Mutations in a minibinder against a Deinococcus DUF7669 protein

The target is a DUF7669 domain-containing protein from Deinococcus.

Target sequence: MTCREEILVVARILSRQHADNTFSIQDIVAAMRARGTTHLDTTIRRHVSTQMCVNAAGPEAGKYKDLERVSRGRFRLL

Starting binder sequence: LERLRRRYAKRLTPRVARQQRRIVRDYIDGRISKRQILWDLFDLAEDAYHAGNVADARVLFAFIPALFDYLGMGPSADDAANQ

Computed backbone of the complex, before any changes:
């Protein structure tokens, strides 16, 4: 399973756990580690904060339209 | 590392460039780990973006992948293999 695929699995779970449907990088890292991920937390953060995030600032921003940053350190599934 | 840092710092505002330099210096001096420098730089980039400083955020987000490669943590190959 790719890093992106693992993130999406846990993001769906986390969205149901919060009334505002948001989560942090720390939430994703913890959920992925509980599921036995081998991906580094910095790699996970890179995915969530850049290529998977539609409104990120980086050169790969919005490559995949998976997530939206809603506030500092908080994301939601699109 | 300092040469790599300076290359991206040219495109940063002076205030953000000082913050980038401090974070990199902390790593060079052994005060923070490889993991921590990456987290600190992500925080800096996100803070810039949230404050509306998209230009500085863009430069920092470009620096981070280059730093991954410099640190021997080039996750691009791992990400490709894990597709």
């Amino acid at each position: 399973m790719t890093c992106r695929e693992e993130i999406l699995v846990v993001a769906r779970i986390l969205s149901r756990q919060h009334a505002d449907n948001t989560f942090s990088i720390q939430d994703i890292v913890a959920a992925m580690r509980a599921r036995g991920t081998t991906h580094l937390d910095t790699t996970i953060r890179r995915h969530v904060s850049t290529q998977m995030c539609v409104n990120a600032a980086g050169p790969e921003a919005g490559k995949y339209k998976d997530l939206e940053r809603v506030s500092r350190g908080r994301f939601r599934l699109l | 590392l300092e040469r790599l840092r300076r290359r991206y710092a040219k495109r940063l505002t002076p205030r953000v460039a000082r913050q980038q330099r401090r974070i990199v210096r902390d790593y060079i001096d052994g005060r923070i780990s490889k993991r921590q420098i990456l987290w600190d730089l992500f925080d800096l980039a996100e803070d810039a973006y949230h404050a509306g400083n998209v230009a500085d955020a863009r430069v920092l987000f470009a620096f981070i992948p280059a730093l991954f490669d410099y640190l021997g943590m080039g996750p691009s190959a791992d990400d490709a293999a894990n597709q």

All structures and outcomes described here are computed predictions, and none has been checked by measurement.

1. R35N+F42Q+H50T is flagged as probably binding far more loosely than its parent, the starting design. In the parent's third helix, Arg35 forms a salt bridge with target Asp41, Phe42 lies against target Arg45, Arg46 and Ser49, and His50 rests on target Arg72. The mutant cannot be placed reliably. Its smaller polar side chains presumably give up both charge pairing and packing, though no single mutation can be blamed.

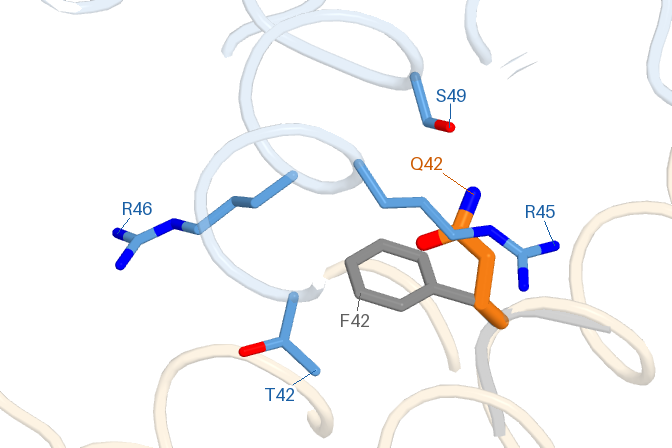
F42Q overlaid on the parent's pose near target Thr42, Arg45, Arg46 and Ser49, with the old side chain gray, the new one orange and target residues blue. Here and below, any dashes link polar atoms that lie close in one sampled model; the text follows the consensus of the predictions, so the two can differ.

2. Once E46L+H50N is introduced, predicted binding becomes far weaker. The parent's Glu46 pairs with target Arg45, a salt bridge that leucine cannot make, and asparagine offers target Arg72 less surface than the histidine ring does. Either loss could matter, but the mutant's position on the target is uncertain.

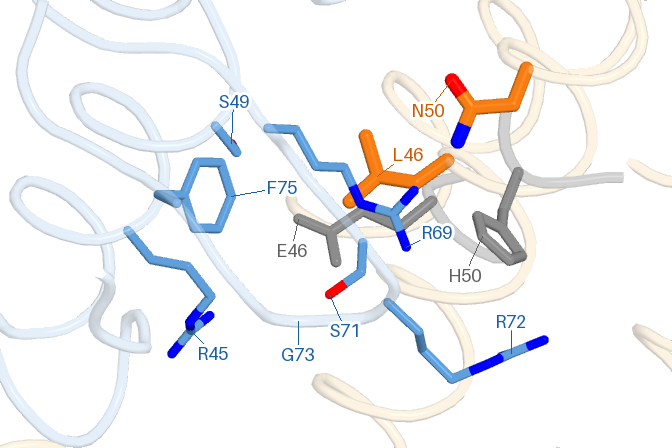
E46L+H50N with target Arg45, Ser49, Arg69, Ser71 and Arg72.

3. Against the target, the Y49P design is predicted to perform far better than the parent, and it becomes the new parent. Binder Tyr49 hydrogen-bonds to the backbone of target Asn55 and touches target Ala57 and Arg69, whereas proline makes no lasting contact. A backbone hydrogen bond between binder Trp39 and target Arg45 also disappears. The contacts do not explain this gain, particularly as proline usually disturbs a helix.

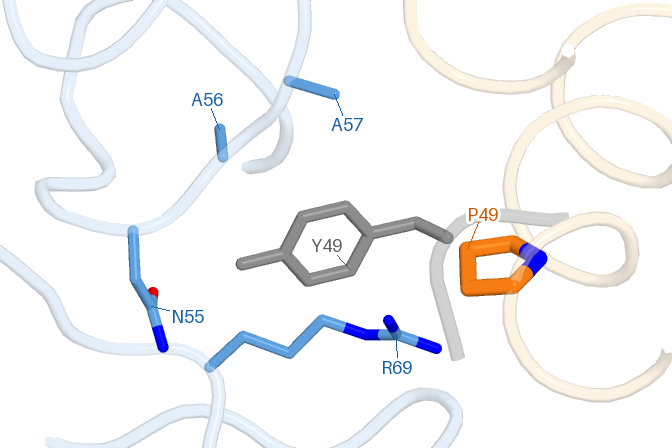
Y49P with target Asn55, Ala56, Ala57 and Arg69.

4. F68L is flagged as probably far looser than the parent. Phe68, in the binder's fourth helix, covers target Thr42 and Arg46, and with leucine there no dependable binding arrangement emerges. Since leucine is also hydrophobic, the site seems to need the size or flat face of the ring.

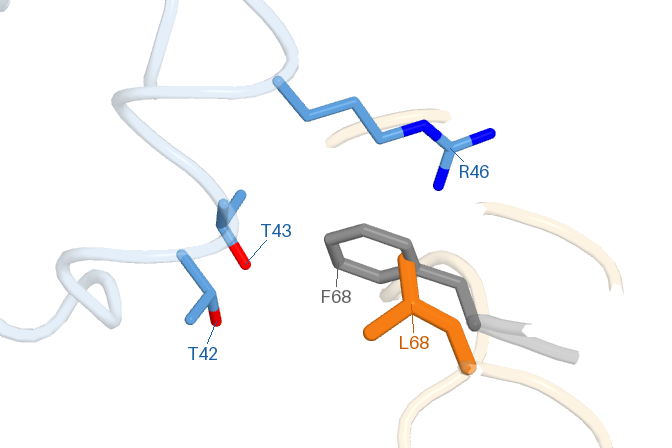
F68L with target Thr42, Thr43 and Arg46.

5. With R35Q+P49Y+P75S introduced, the binder is expected to hold far more weakly. In the parent, Arg35 pairs with target Asp41 and touches target Thr42, Pro49 has no stable partner, and the loop residue Pro75 leans on target Arg46. The mutant has no trustworthy pose, so its new contacts are unknown and the three effects cannot be separated.

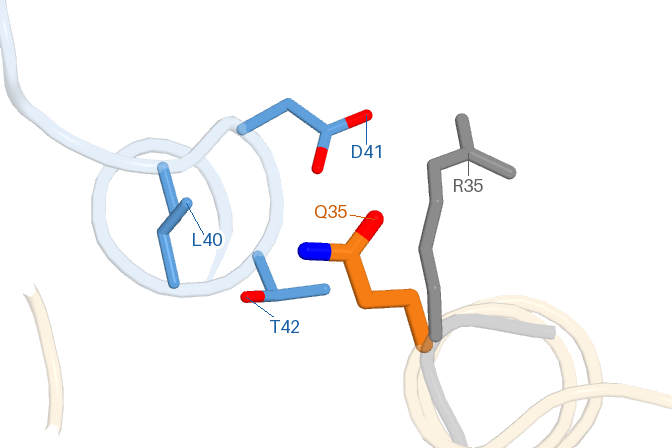
R35Q overlaid on the parent's pose, with target Leu40, Asp41 and Thr42.

6. The R35I+L38G+A81L design performs far worse than the parent in the prediction. Isoleucine cannot keep the salt bridge to target Asp41. Glycine removes the side chain that binder Leu38 sets against target Thr42 and may also loosen the helix. Binder Ala81, in a loop, only grazes target Thr2, so the other two mutations are likelier causes, though the mutant cannot be positioned with confidence.

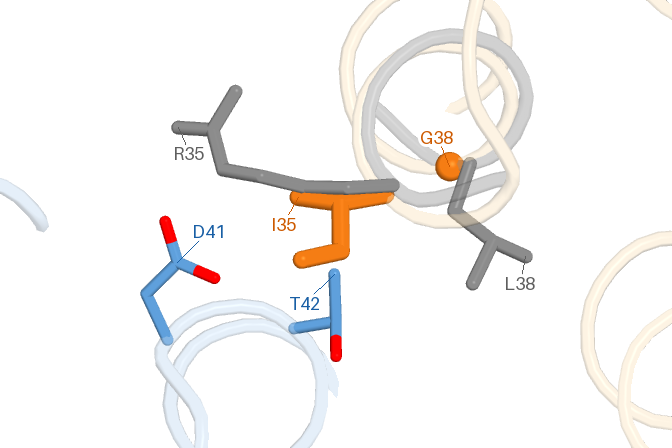
R35I+L38G overlaid on the parent's pose, with target Asp41 and Thr42.

7. D26R+R35Q+H50F is predicted to bind more tightly than the parent, and all three mutations are carried forward. Binder Phe50 keeps histidine's contact with target Arg72 and adds target Ser71. Elsewhere, binder Glu46 gains a salt bridge to target Arg69, and binder Trp39 reaches target Ile25. Binder Gln35 gives up target Asp41 and only brushes Thr42, while position 26, in the second helix, has no consistent contact before or after. A phenyl ring against arginine is a plausible source of the gain, but it is not tested alone.

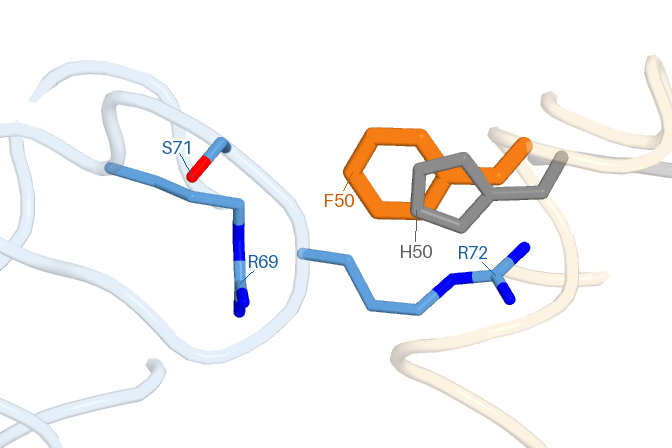
H50F with target Arg69, Ser71 and Arg72.

8. Once F42Y is introduced, modelled binding becomes weaker. Both rings lie against target Arg45 and Arg46, so the contacts leave the difference unexplained. The added hydroxyl may be partly buried without a hydrogen bond to repay the loss of water.

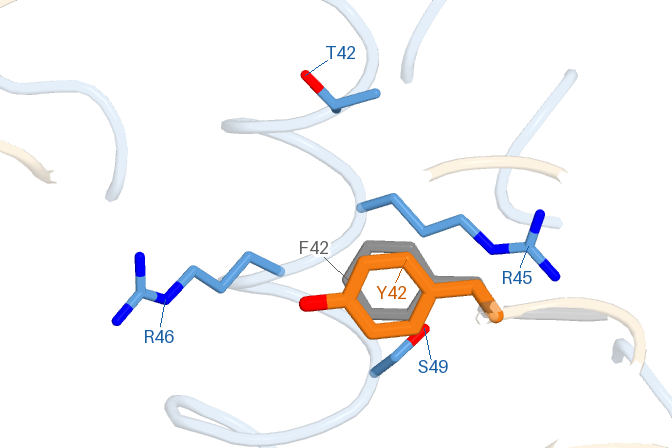
F42Y with target Thr42, Arg45, Arg46 and Ser49.

9. Against the target, the S33D design is computed to perform on par with the parent, and it is not kept. Neither serine nor aspartate at this binder loop position engages the target steadily, which may explain the tolerance. Nearby, binder Gln35 gains a hydrogen bond to target Thr42 without evident benefit.

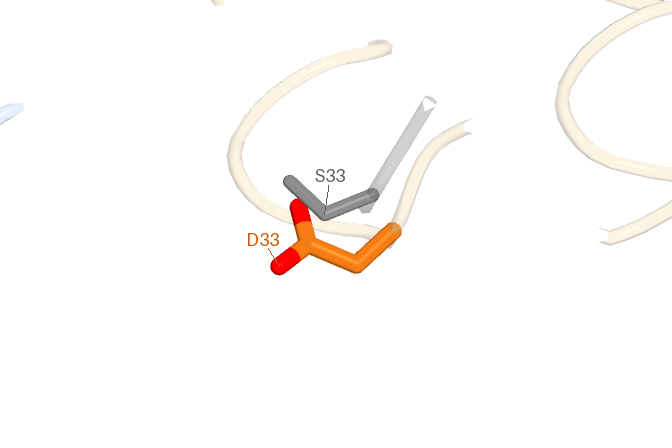
S33D, with no target residue near enough to be drawn.

10. P49Y+P75S is flagged by the prediction as probably tighter than the parent, and this design takes its place. The restored binder Tyr49 touches target Ala57, while Ser75 loses proline's faint contact with target Arg46. Binder Phe50 now also reaches target Arg69, although Trp39 leaves target Ile25 and Glu46 loses a hydrogen bond to target Ser49. The same pair appears in design 5, which fares badly and differs from this one only in lacking D26R+H50F. The preferred residue at position 49 therefore seems to depend on the rest of the binder.

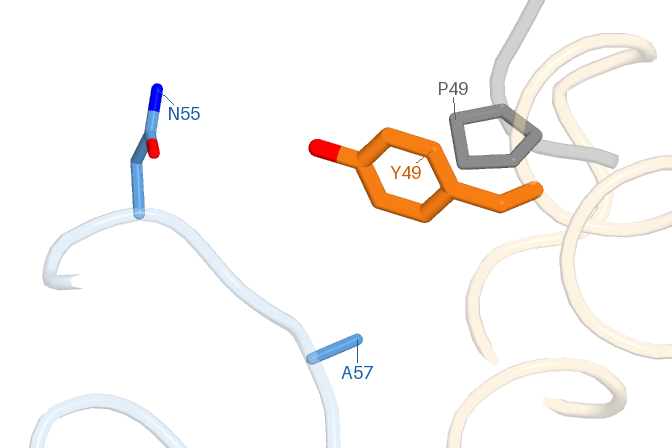
P49Y with target Asn55 and Ala57.

11. Once L38Q+F68Y is introduced, the binder is predicted to be far weaker. The parent's Leu38 and Phe68 meet on target Thr42, with the ring extending to target Arg46. Both mutations add polarity to this nonpolar patch, which may spoil its fit around the threonine methyl group. No convincing complex is found to show which matters more.

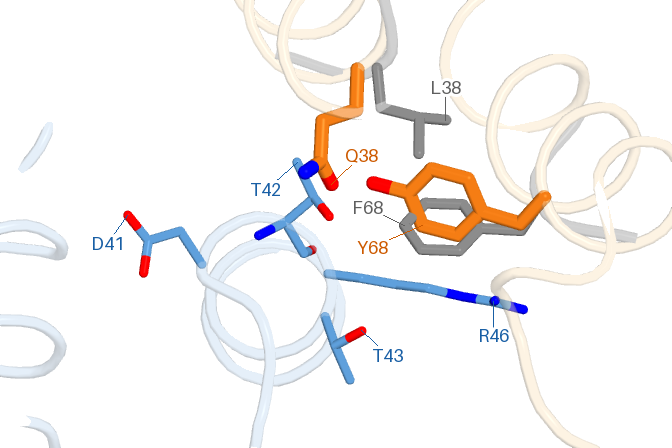
L38Q+F68Y overlaid on the parent's pose, with target Asp41, Thr42, Thr43 and Arg46.

12. The L38N+F50D design is expected to perform far worse than the parent. It removes the leucine that meets target Thr42 and the ring that lies against target Arg69 and Arg72, and its placement is unresolved. Aspartate might seem a natural partner for two arginines, but any attraction apparently fails to offset the combined loss of packing. Both new residues are also poor helix formers.

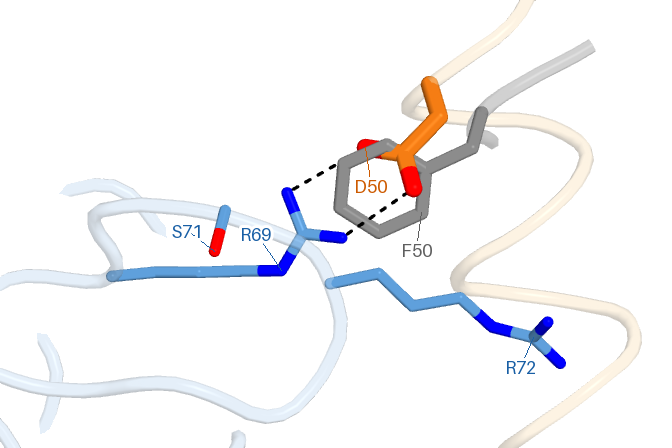
F50D with target Arg69, Ser71 and Arg72.

13. F68H is flagged as probably far looser than the parent in the modelled complex. Binder His68 stays against target Arg46 and hydrogen-bonds to target Thr43, but loses phenylalanine's contact with target Thr42. Binder Asp69 gains a salt bridge to target Arg46, and binder Trp39 regains target Ile25. These additions apparently cannot replace the lost packing. Taken with F68L, this suggests that position 68 needs a side chain both aromatic and nonpolar.

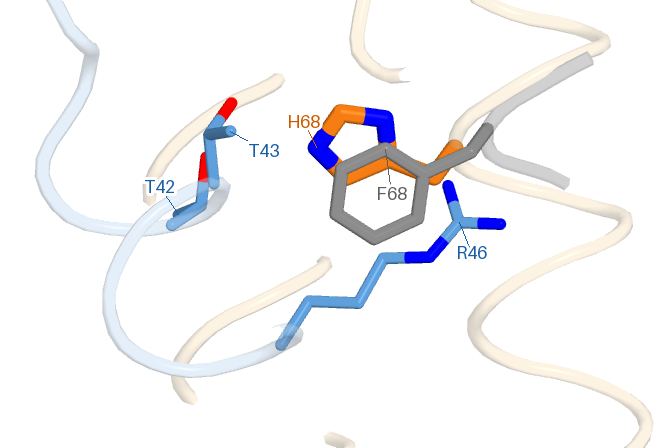
F68H with target Thr42, Thr43 and Arg46.

14. With D78L introduced, computed binding becomes weaker. Asp78, in the binder's terminal loop, has no persistent target contact. Leucine just skims target Thr43, and binder Trp39 recovers its backbone hydrogen bond with target Arg45. The contacts offer no clear cause, although losing a negative charge could reduce attraction to this arginine-rich surface.

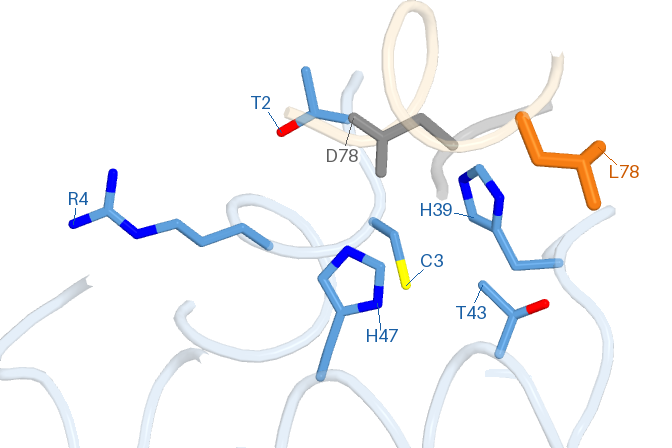
D78L with target Thr2, Cys3, Arg4, His39, Thr43 and His47.

15. Against the target, the F68H+D78Q+A81L design is predicted to perform far worse than the parent. The binder shifts, and its His68 hydrogen-bonds to target Thr43 and Arg46, still resting on that arginine but no longer on Thr42. Binder Asp69 and Trp39 gain the same contacts as in design 13, while positions 78 and 81 remain without steady partners. Since F68H alone gives a large loss, it probably accounts for much of this one.

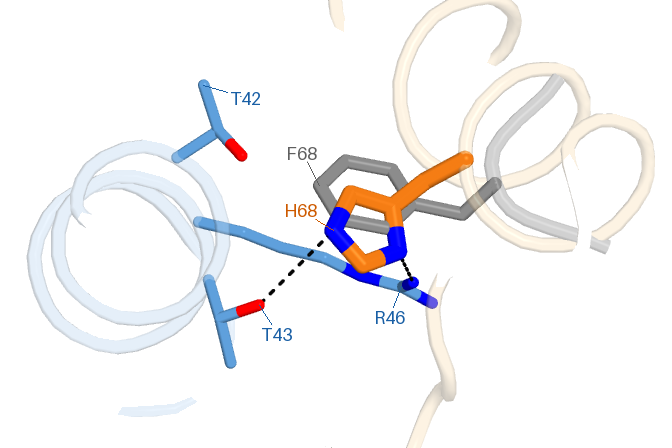
F68H with target Thr42, Thr43 and Arg46.

16. W39L is flagged by the prediction as probably far looser than the parent. Binder Trp39 spans target Asp41, Thr42 and Arg45, whereas leucine reaches only Thr42. Binder Tyr49 regains its hydrogen bond to the backbone of target Asn55, but this seems a poor exchange for the broad indole surface.

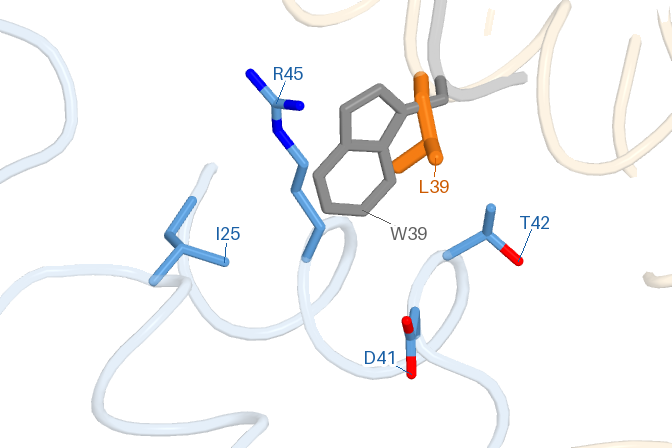
W39L with target Ile25, Asp41, Thr42 and Arg45.

The best overall is design 10, which carries D26R+R35Q+H50F+P75S relative to the start, with position 49 back to tyrosine. It is predicted to bind far better than the starting design, and its interface is modelled with confidence.

Final binder sequence: LERLRRRYAKRLTPRVARQQRRIVRRYIDGRISKQQILWDLFDLAEDAYFAGNVADARVLFAFIPALFDYLGMGSSADDAANQ

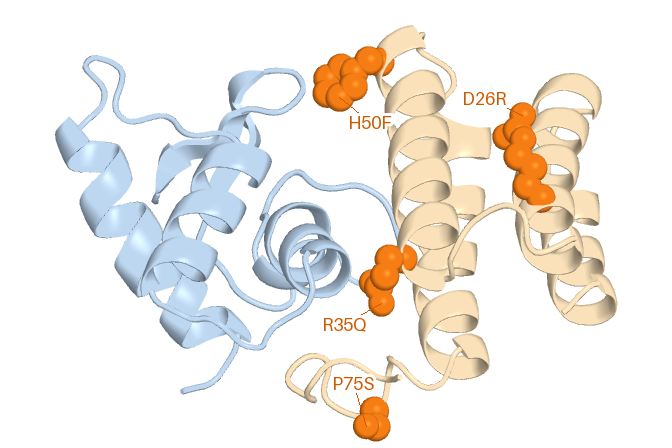
The whole final complex, with the target pale blue, the binder pale orange and the side chains that differ from the start as orange spheres.

For this target, the predictions favor a binder whose third and fourth helices lay nonpolar side chains over target Thr42, Arg45 and Arg46. Single mutations give the clearest support to tryptophan at binder position 39 and phenylalanine at 42 and 68. Binder Leu38 on target Thr42 and binder Phe50 on target Arg69 and Arg72 also appear favored, though that evidence comes from combined mutations.

Acidic residues complement this packing: binder Asp43 pairs with target Arg45, Glu46 with target Arg45 and Arg69, and Asp47 with target Arg72. Binder Tyr49, Phe61, Ala62 and Pro65 extend the interface over target Thr50, Ala57, Pro59 and Glu60. In a suitable background, binder position 35 accepts glutamine and position 49 either proline or tyrosine.

The predictions argue against shrinking the central aromatic side chains, making them more polar even to gain hydrogen bonds, and replacing binder Asp78 with leucine. Less directly, they also discourage removing the charge at binder position 46 or placing small or polar residues at 38 and 50.